# Fitting a minibinder to TsaB, edit by edit

An exposed β-strand poses two chemical problems for a binder. Its backbone offers hydrogen bonds that demand precise alignment, while the side chains around it mix greasy and polar groups that need different partners. Here a 79-residue minibinder meets such a site on TsaB, the dimerization subunit of the tRNA threonylcarbamoyltransferase complex from a Saprospiraceae bacterium. All structures are computed, and each change in binding is a prediction from the modelled interface rather than a measurement.

Target sequence: MSFLNPQTTSQPPILAIETATEYCSMALCNKDGIWFSKEELKADPVRVLSGWLDRLAAEADLGIADLKAIAVSIGPGSFTGLRAGISFAKGLSYGLDIPILGISSLEGIALGMRMNNADFDYYLPMIDARREEVYMAVYDREGKILKRAFSHDFSLTGEIADLESGAKLALGGSGAAKTVTFLKNYESTLSEIVSHASFIGIIGKKRYETKIWDDRSTLAPDYIKEPNITTAKVKKYQT

Starting binder: MAEKLVLEGADDPVFQDDLGKEVLEVALKVIKERFGDDAKVIRFGILDSDDPNQLYVYLVVKLPDGSTRHVIMLLEKKE

Modelled complex:
């Protein structure tokens, strides 16, 4: 008995863009529902995105006018990179009159980790912020968000509120490696998954299919704010 | 030829049950059709979709020119 077949119903071509980190990528869903990508470490998004779109569309035997939606990462991450990716996506959305879908890079990492290994209690996507800080979120084993994106300083605490001691954690993204030694109360595993346009695209395609779209005039990078004050640093100056 | 398509994690438990073997067979067929026989799958993963009749497969494929491509496909049950 065969349980699995590739989809035979024509799928909407969707473009996905991830420019939040040094690992820049673009992915295109073809009419068979298969995502193919281009990626480059330390790419300048302004330099590469247009050419990558042309190449991916040609390889898929698609015209640009065949696109049905654009999924774009809104971060958190590199401000300059995100502005370039979002501006490119807005230009296409306007010019083609198609929906734009802003997707969290943290949600993308969480999806990728769960796709790679579903045997964890929680998925903690993390993007490097500075020093011992990360931008992170918490997802459960079904992929539901439990804690929306926040900044976390592991030099202050290694505990993640509301997660039980001994829980199995998957840690992924550019910020994950530096957090491992602080998570002593958990059974943590460092994943090699990082943010990628393919994960952005899968999430965006689902939103397109459920008609959950963004307003192209207001779409902007996800700006995560920290608490205002580091009192410990002020006391350090008194000695 | 199968040796040229050596998969990272080929001894992963997912390859040892009937579903994992079926998924791998379908995924390798797509990769060979798209990229030719010299492409190498270096990473493979399965995720159940929210729809119990579907699952996602993701792969990382290394091409002969040394470049990599990420491939993700949605598979549906037939019954």
């Amino acid at each position: 008995m065969s349980f699995l077949n590739p989809q035979t119903t024509s799928q909407p071509p969707i473009l996905a863009i991830e420019t939040a980190t040094e690992y820049c990528s673009m992915a295109l869903c073809n009419k068979d529902g298969i995502w193919f990508s281009k990626e480059e470490l330390k790419a300048d998004p302004v330099r590469v995105l247009s050419g990558w779109l042309d190449r991916l569309a040609a390889e898929a035997d698609l015209g640009i006018a065949d696109l049905k939606a654009i999924a774009v990462s809104i971060g958190p991450g590199s401000f300059t990179g995100l502005r370039a990716g979002i501006s490119f996506a807005k230009g296409l959305s306007y010019g083609l009159d198609i929906p734009i879908l802003g997707i969290s890079s943290l949600e993308g990492i969480a999806l990728g980790m769960r796709m790679n290994n579903a045997d964890f209690d929680y998925y903690l996507p993390m993007i490097d912020a500075r020093r011992e800080e990360v931008y992170m979120a918490v997802y459960d084993r079904e992929g539901k968000i439990l804690k929306r994106a926040f900044s976390h300083d592991f030099s202050l605490t290694g505990e993640i509120a509301d997660l039980e001691s001994g829980a199995k954690l998957a840690l992924g993204g550019s910020g994950a490696a530096k957090t491992v030694t602080f998570l002593k109360n958990y059974e943590s595993t460092l994943s090699e998954i990082v943010s990628h346009a393919s994960f952005i695209g899968i999430i965006g395609k689902k939103r397109y299919e459920t008609k959950i779209w963004d307003d192209r005039s207001t779409l902007a990078p996800d700006y995560i704010k920290e608490p205002n004050i580091t009192t410990a640093k002020v006391k350090k100056y008194q000695t | 030829m199968a040796e040229k398509l050596v998969l990272e994690g080929a001894d992963d438990p997912v390859f040892q049950d009937d579903l994992g073997k079926e998924v791998l067979e379908v995924a390798l067929k797509v990769i060979k059709e798209r990229f030719g026989d010299d492409a190498k799958v270096i990473r493979f993963g399965i995720l159940d979709s929210d729809d119990p009749n579907q699952l996602y497969v993701y792969l990382v494929v290394k091409l002969p020119d040394g470049s990599t491509r990420h491939v993700i496909m949605l598979l549906e049950k037939k019954e």

The binder's third strand runs along target W35 to S37 and continues beside the target's N-terminal segment. Its sheet faces the target helices carrying M115 and F199, and its second helix lies near target F3 and F36. Below, residues belong to the binder unless marked as the target's. Each variant is built on the running best and compared with it, beginning with the starting design.

## E22M+L47V+L75A

E22, in the second helix, packs and hydrogen-bonds with target S2 and F3. L47, in the first strand, rests on target R114 and M115, and L75, in the third, on target P6.

Predicted binding is greatly reduced, and no reliable bound arrangement emerges. Methionine cannot reproduce the carboxylate's hydrogen bonds, and both leucines give way to smaller residues. Any of these losses could matter.

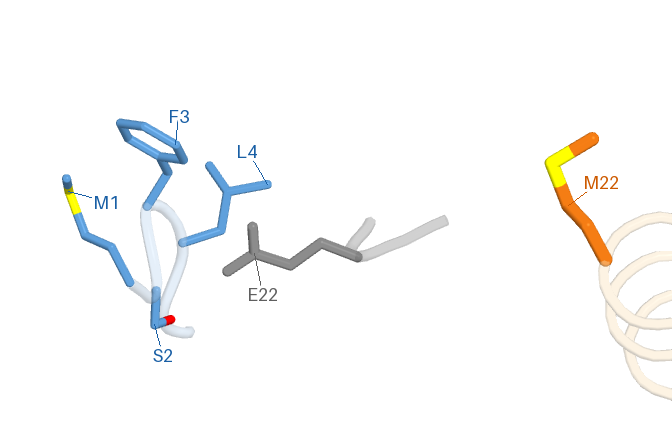
E22M beside target M1 to L4, with the variant overlaid on the earlier pose; old side chains are gray, new ones orange and target residues blue. Dashes in these pictures mark polar contacts in a single prediction; only those that persist from model to model count as bonds in the text.

## E76Q

E76, late in the third strand, pairs its backbone with target N5 and both packs and hydrogen-bonds with target Q7.

Predicted binding is essentially unchanged, so the starting design remains the running best. Q76 only grazes target F3 to N5, while K78 picks up packing against target F3. The charge at 76 appears dispensable, perhaps because this end of the interface can rearrange.

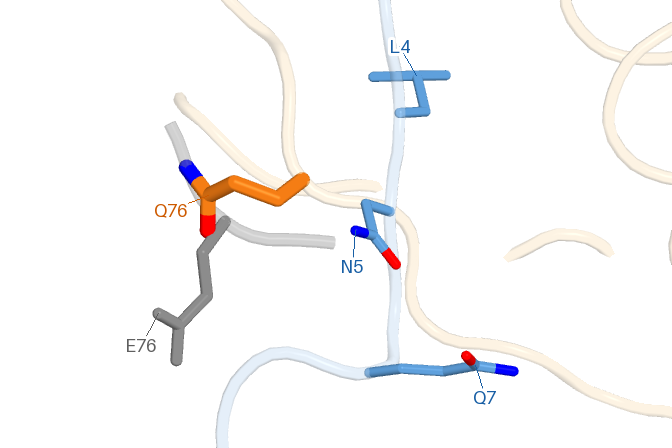
E76Q with target L4, N5 and Q7.

## F35L

F35, in the second helix, lies against target F36.

The edit leaves predicted binding about the same and is not kept. Leucine still covers target F36, suggesting that an aliphatic surface serves as well as a ring. Elsewhere, R34 gains a salt bridge to target D61, and D50 loses its own to target K206.

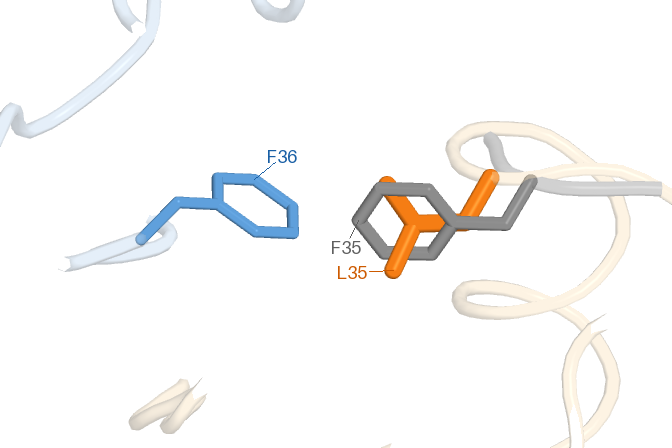
F35L against target F36, with the old binder overlaid on the new pose.

## G45F

G45, in the first strand, makes only glancing contact with target M115.

With phenylalanine here, predicted binding is reduced, and the model cannot place the binder with confidence. A plausible explanation is that the space left by glycine cannot hold a ring.

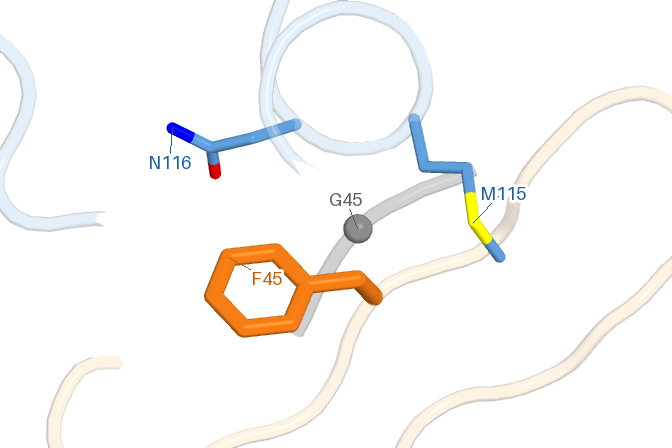
G45F near target M115 and N116.

## R69D+V71R+L75I

All three edits fall in the third strand. R69 forms a salt bridge with target E59 but sits near the like charge of target K38. V71 touches target F36, and L75 touches target P6.

The net effect on predicted binding is negligible, and the running best stays. D69 now faces a like charge in target E59, R71 still packs on target F36, and I75 moves to target L4. R34 and F35 lose contact with target F36, while D18 and L74 find new partners. Gains and losses may be cancelling.

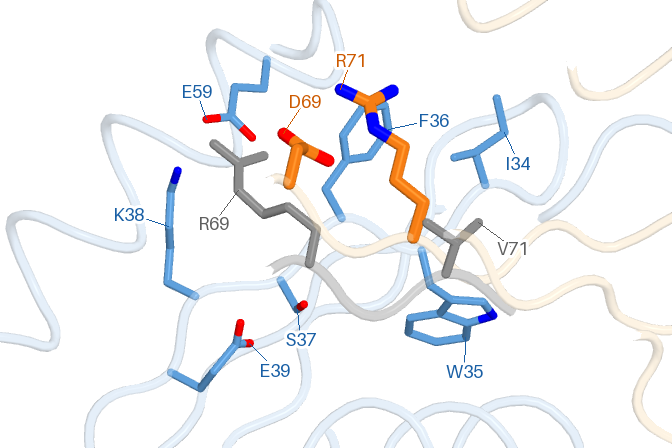
R69D+V71R with target I34 to E39 and E59.

## L47F+D48Q+H70F

L47 contacts target R114 and M115, and its neighbor D48 brushes target R114. H70, in the third strand, lies on target H196 and hydrogen-bonds through its backbone to target S37.

Again predicted binding is about level, and nothing is carried forward. F47 packs on target M115 and N116, and Q48 hardly reaches the target. F70 keeps the contacts with target H196 and S37, so one flat ring can apparently stand in for another in this setting.

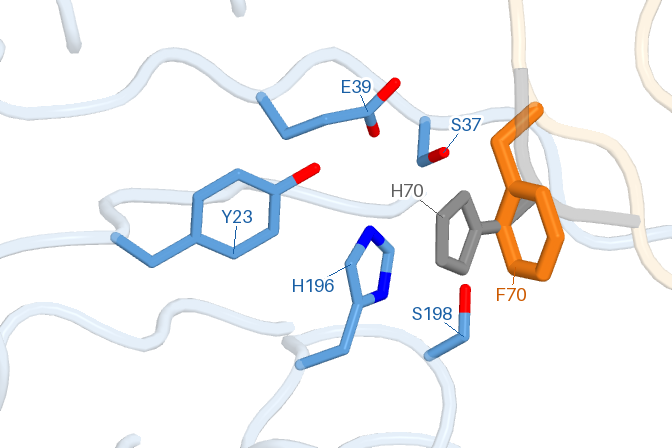
H70F among target Y23, S37, E39, H196 and S198.

## G45E

G45, which just skims target M115, now receives an acidic side chain.

Predicted binding is reduced, with no dependable pose. Since an aromatic and a charged residue both do worse than glycine, the likely problem is lack of room, or a backbone shape that favors glycine.

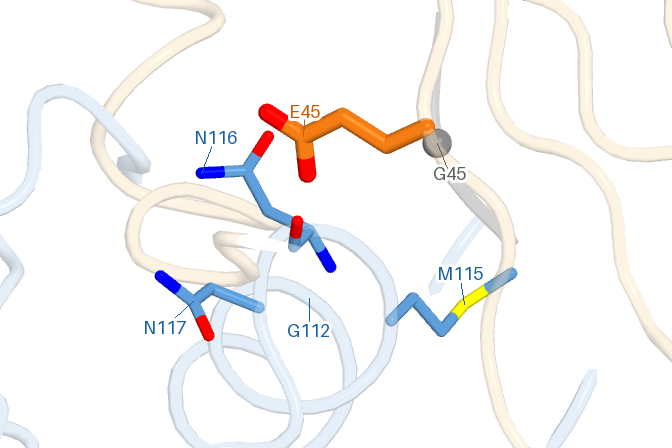
G45E near target G112, M115, N116 and N117, with the variant overlaid on the earlier pose.

## L19K+E22Y+E76L

L19, in the second helix, has no persistent target contact. E22 hydrogen-bonds to target S2 and F3, and E76 to target N5 and Q7.

The result is sharply reduced predicted binding and an uncertain placement. Both glutamates facing the target's N-terminal segment are gone, which may loosen the hold there. Lysine at 19 could also disturb the helix's packing, and the effects cannot be separated.

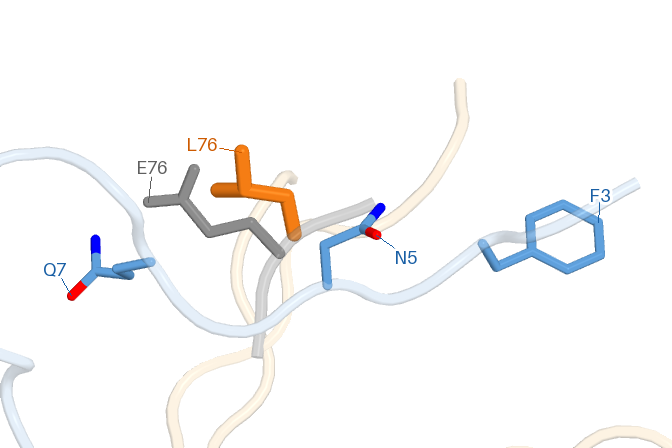
E76L beside target F3, N5 and Q7, with the variant overlaid on the earlier pose.

## L55F+L75V+E76I

L55, in the second strand, makes no regular contact with the target. L75 sits against target P6, and E76 engages target N5 and Q7.

Here predicted binding is greatly reduced, and the model settles on no convincing complex. Glutamine was tolerated at 76, so a hydrophobic residue may be a poor match for the target's amides. The shorter V75, or crowding of the binder's fold by F55, could equally be responsible.

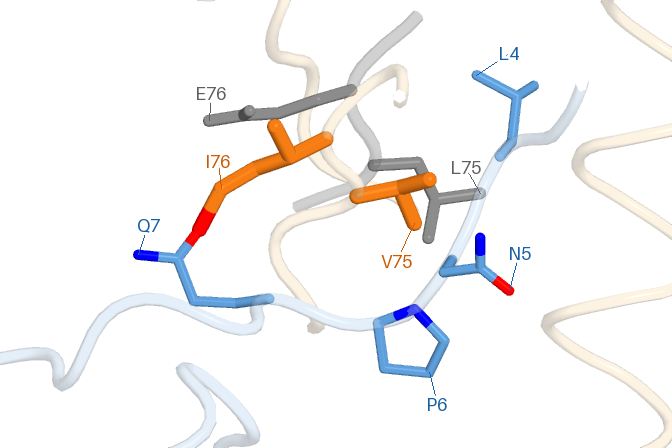
L75V+E76I alongside target L4 to Q7.

## R34Y

R34, in the second helix, packs against target F36.

This single edit greatly improves predicted binding and becomes the running best. Y34 keeps the contact with target F36 and adds a hydrogen bond to target N30. Tyrosine probably suits the spot because it offers a rigid ring to the aromatic surface and a hydroxyl to the polar rim. The effect also spreads: Y58 now reaches target I193 and F199, and R69 packs on target S37, suggesting that the whole binder seats better.

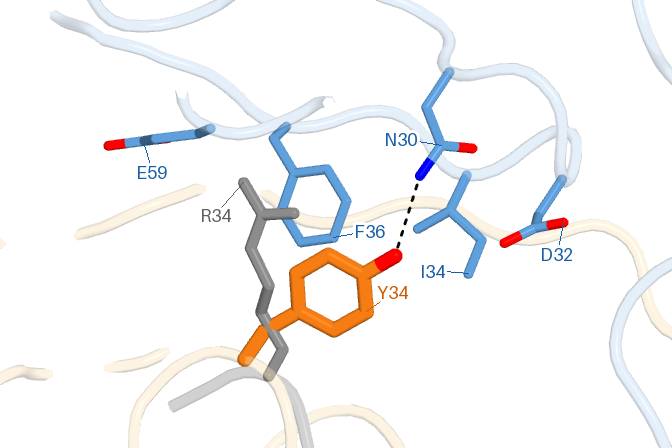
R34Y with target N30, D32, I34, F36 and E59.

## V23A+R69Q+K78E

V23, in the second helix, has no lasting target contact, and K78, in the tail, only brushes target N5. R69 hydrogen-bonds to the backbone of target S37 and bridges to target E59, but presses against the positive target K38.

Predicted binding is improved, and all three edits join the running best. A23 lightly touches target L4. Q69 keeps the bond to target S37 and packs on target F36, shedding both the repulsion and the salt bridge. E78 pairs its backbone with target F3 and hydrogen-bonds to target N5. H70 gains a hydrogen bond to target S198 and packing on target F199, though it loses backbone pairing with target S37. Longer pairing at the tail and less charge conflict are both plausible contributors.

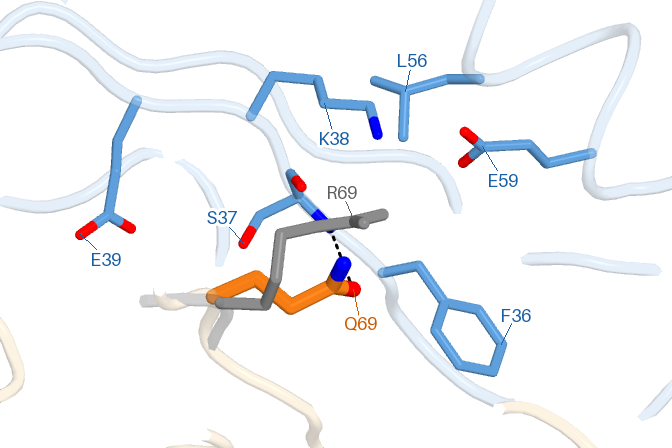
R69Q with target F36 to E39, L56 and E59.

## Y58V+H70I+L74S

Y58, in the second strand, spans target M115, N116, I193 and F199. H70 hydrogen-bonds to target H196 and S198 and packs on target H196 and F199. L74, in the third strand, lies on target Q7.

Together these edits leave predicted binding much reduced. V58 no longer holds any target contact. I70 keeps backbone bonds to target S37 but trades the helical contacts for target E39, and S74 hydrogen-bonds to target Q7. Removing two rings probably leaves the patch around target F199 poorly covered.

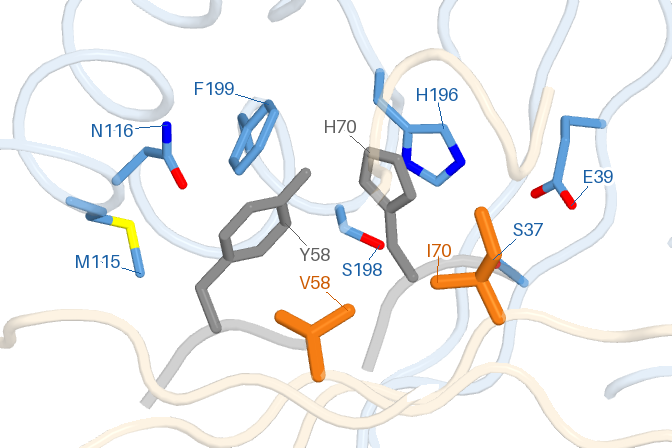
Y58V+H70I with target S37, E39, M115, N116, H196, S198 and F199.

## H70R

Now H70 changes alone, from its place against target H196, S198 and F199.

Predicted binding is strongly reduced. R70 retains backbone bonds to target S37 and still touches target H196, but the hydrogen bonds to target H196 and S198 disappear, as does packing on target F199. Taken with the phenylalanine and isoleucine variants, this suggests that the position prefers a compact, flat ring.

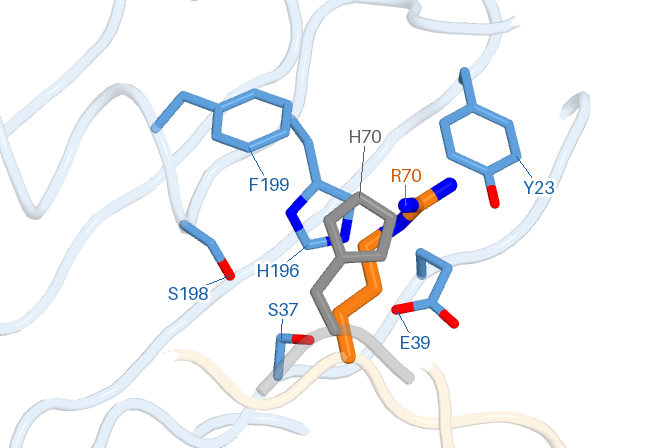
H70R among target Y23, S37, E39, H196, S198 and F199.

## F35L+Y58W+E76Q

F35 lies on target F36, and Y58 covers target M115, N116, I193 and F199. E76 pairs with target N5 and contacts target Q7.

The combination improves predicted binding and becomes the running best. L35 and W58 keep their predecessors' partners, while Q76 keeps only the backbone pairing. The contacts alone do not explain the gain. Tryptophan's broader face may fill its patch more fully, and the other two edits were each neutral in the starting design, but Y58W is never tested alone.

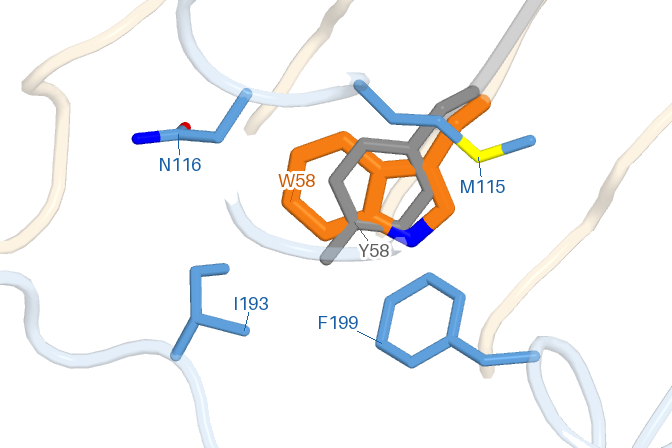
Y58W against target M115, N116, I193 and F199.

## V71W+I72F+L74M

In the third strand, V71 touches target F36, and L74 packs and pairs with target Q7. I72 pairs its backbone with target W35 and nestles among target W35, M115, S198, F199 and I202.

Predicted binding comes out greatly reduced. W71 reaches target I34 as well as F36, but F72 loses target M115, F199 and I202, and M74 loses its backbone pairing. L35 also leaves target F36. The added bulk plausibly pries the strand from its seat, though no one edit can be blamed.

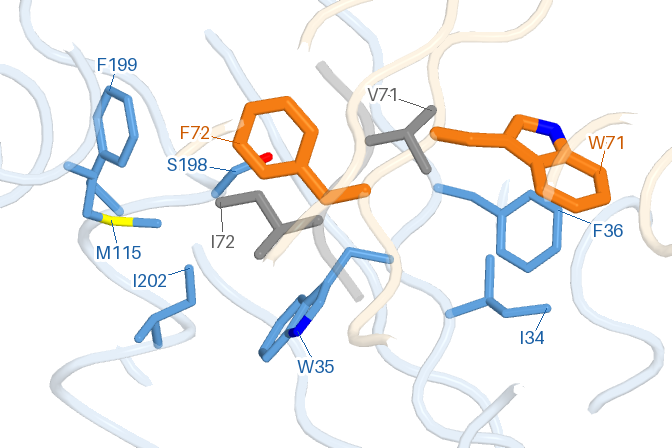
V71W+I72F with target I34 to F36, M115, S198, F199 and I202.

## The design with V23A+R34Y+F35L+Y58W+R69Q+E76Q+K78E

The overall best carries these seven edits. Its predicted binding is greatly improved over the start, and its interface is modelled with confidence. In this complex, Y34 hydrogen-bonds to target D32 instead of N30.

Final binder: MAEKLVLEGADDPVFQDDLGKEALEVALKVIKEYLGDDAKVIRFGILDSDDPNQLYVWLVVKLPDGSTQHVIMLLQKEE

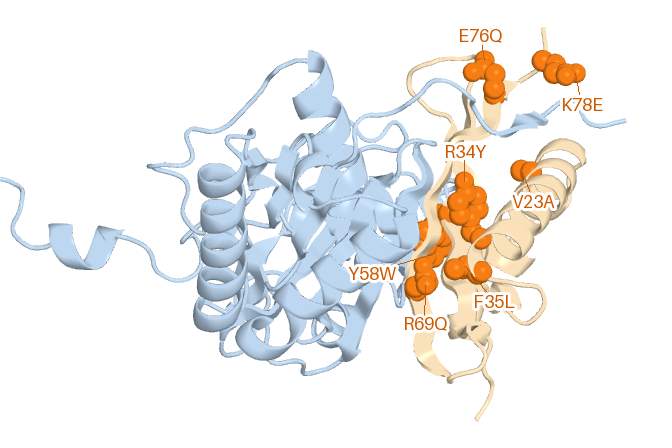
The whole final complex, with the target pale blue, the binder pale orange and side chains that differ from the start as orange spheres.

## What this target wants

The predictions favor a third strand whose backbone bonds to target S37, W35, Q7 and N5, with the tail continuing to target F3. Along it, they favor histidine at 70, a branched aliphatic residue such as isoleucine at 72, and polar residues at 69, 76 and 78, with charge unnecessary at 69 and 76.

Beside that strand, the favored design puts a large aromatic at 58 and keeps L47 and Y56 against target M115. Target F36 is best met by tyrosine at 34, the clearest single gain, with leucine or phenylalanine at 35. E22 stays as a hydrogen-bonding partner for the target's N-terminus.

The predictions argue against replacing glycine at 45 with a large side chain, and against arginine at 70. More tentatively, because these edits came in groups, they disfavor replacing E22, shrinking 58 or 75, putting hydrophobic residues at 76, and enlarging 71 and 72 together.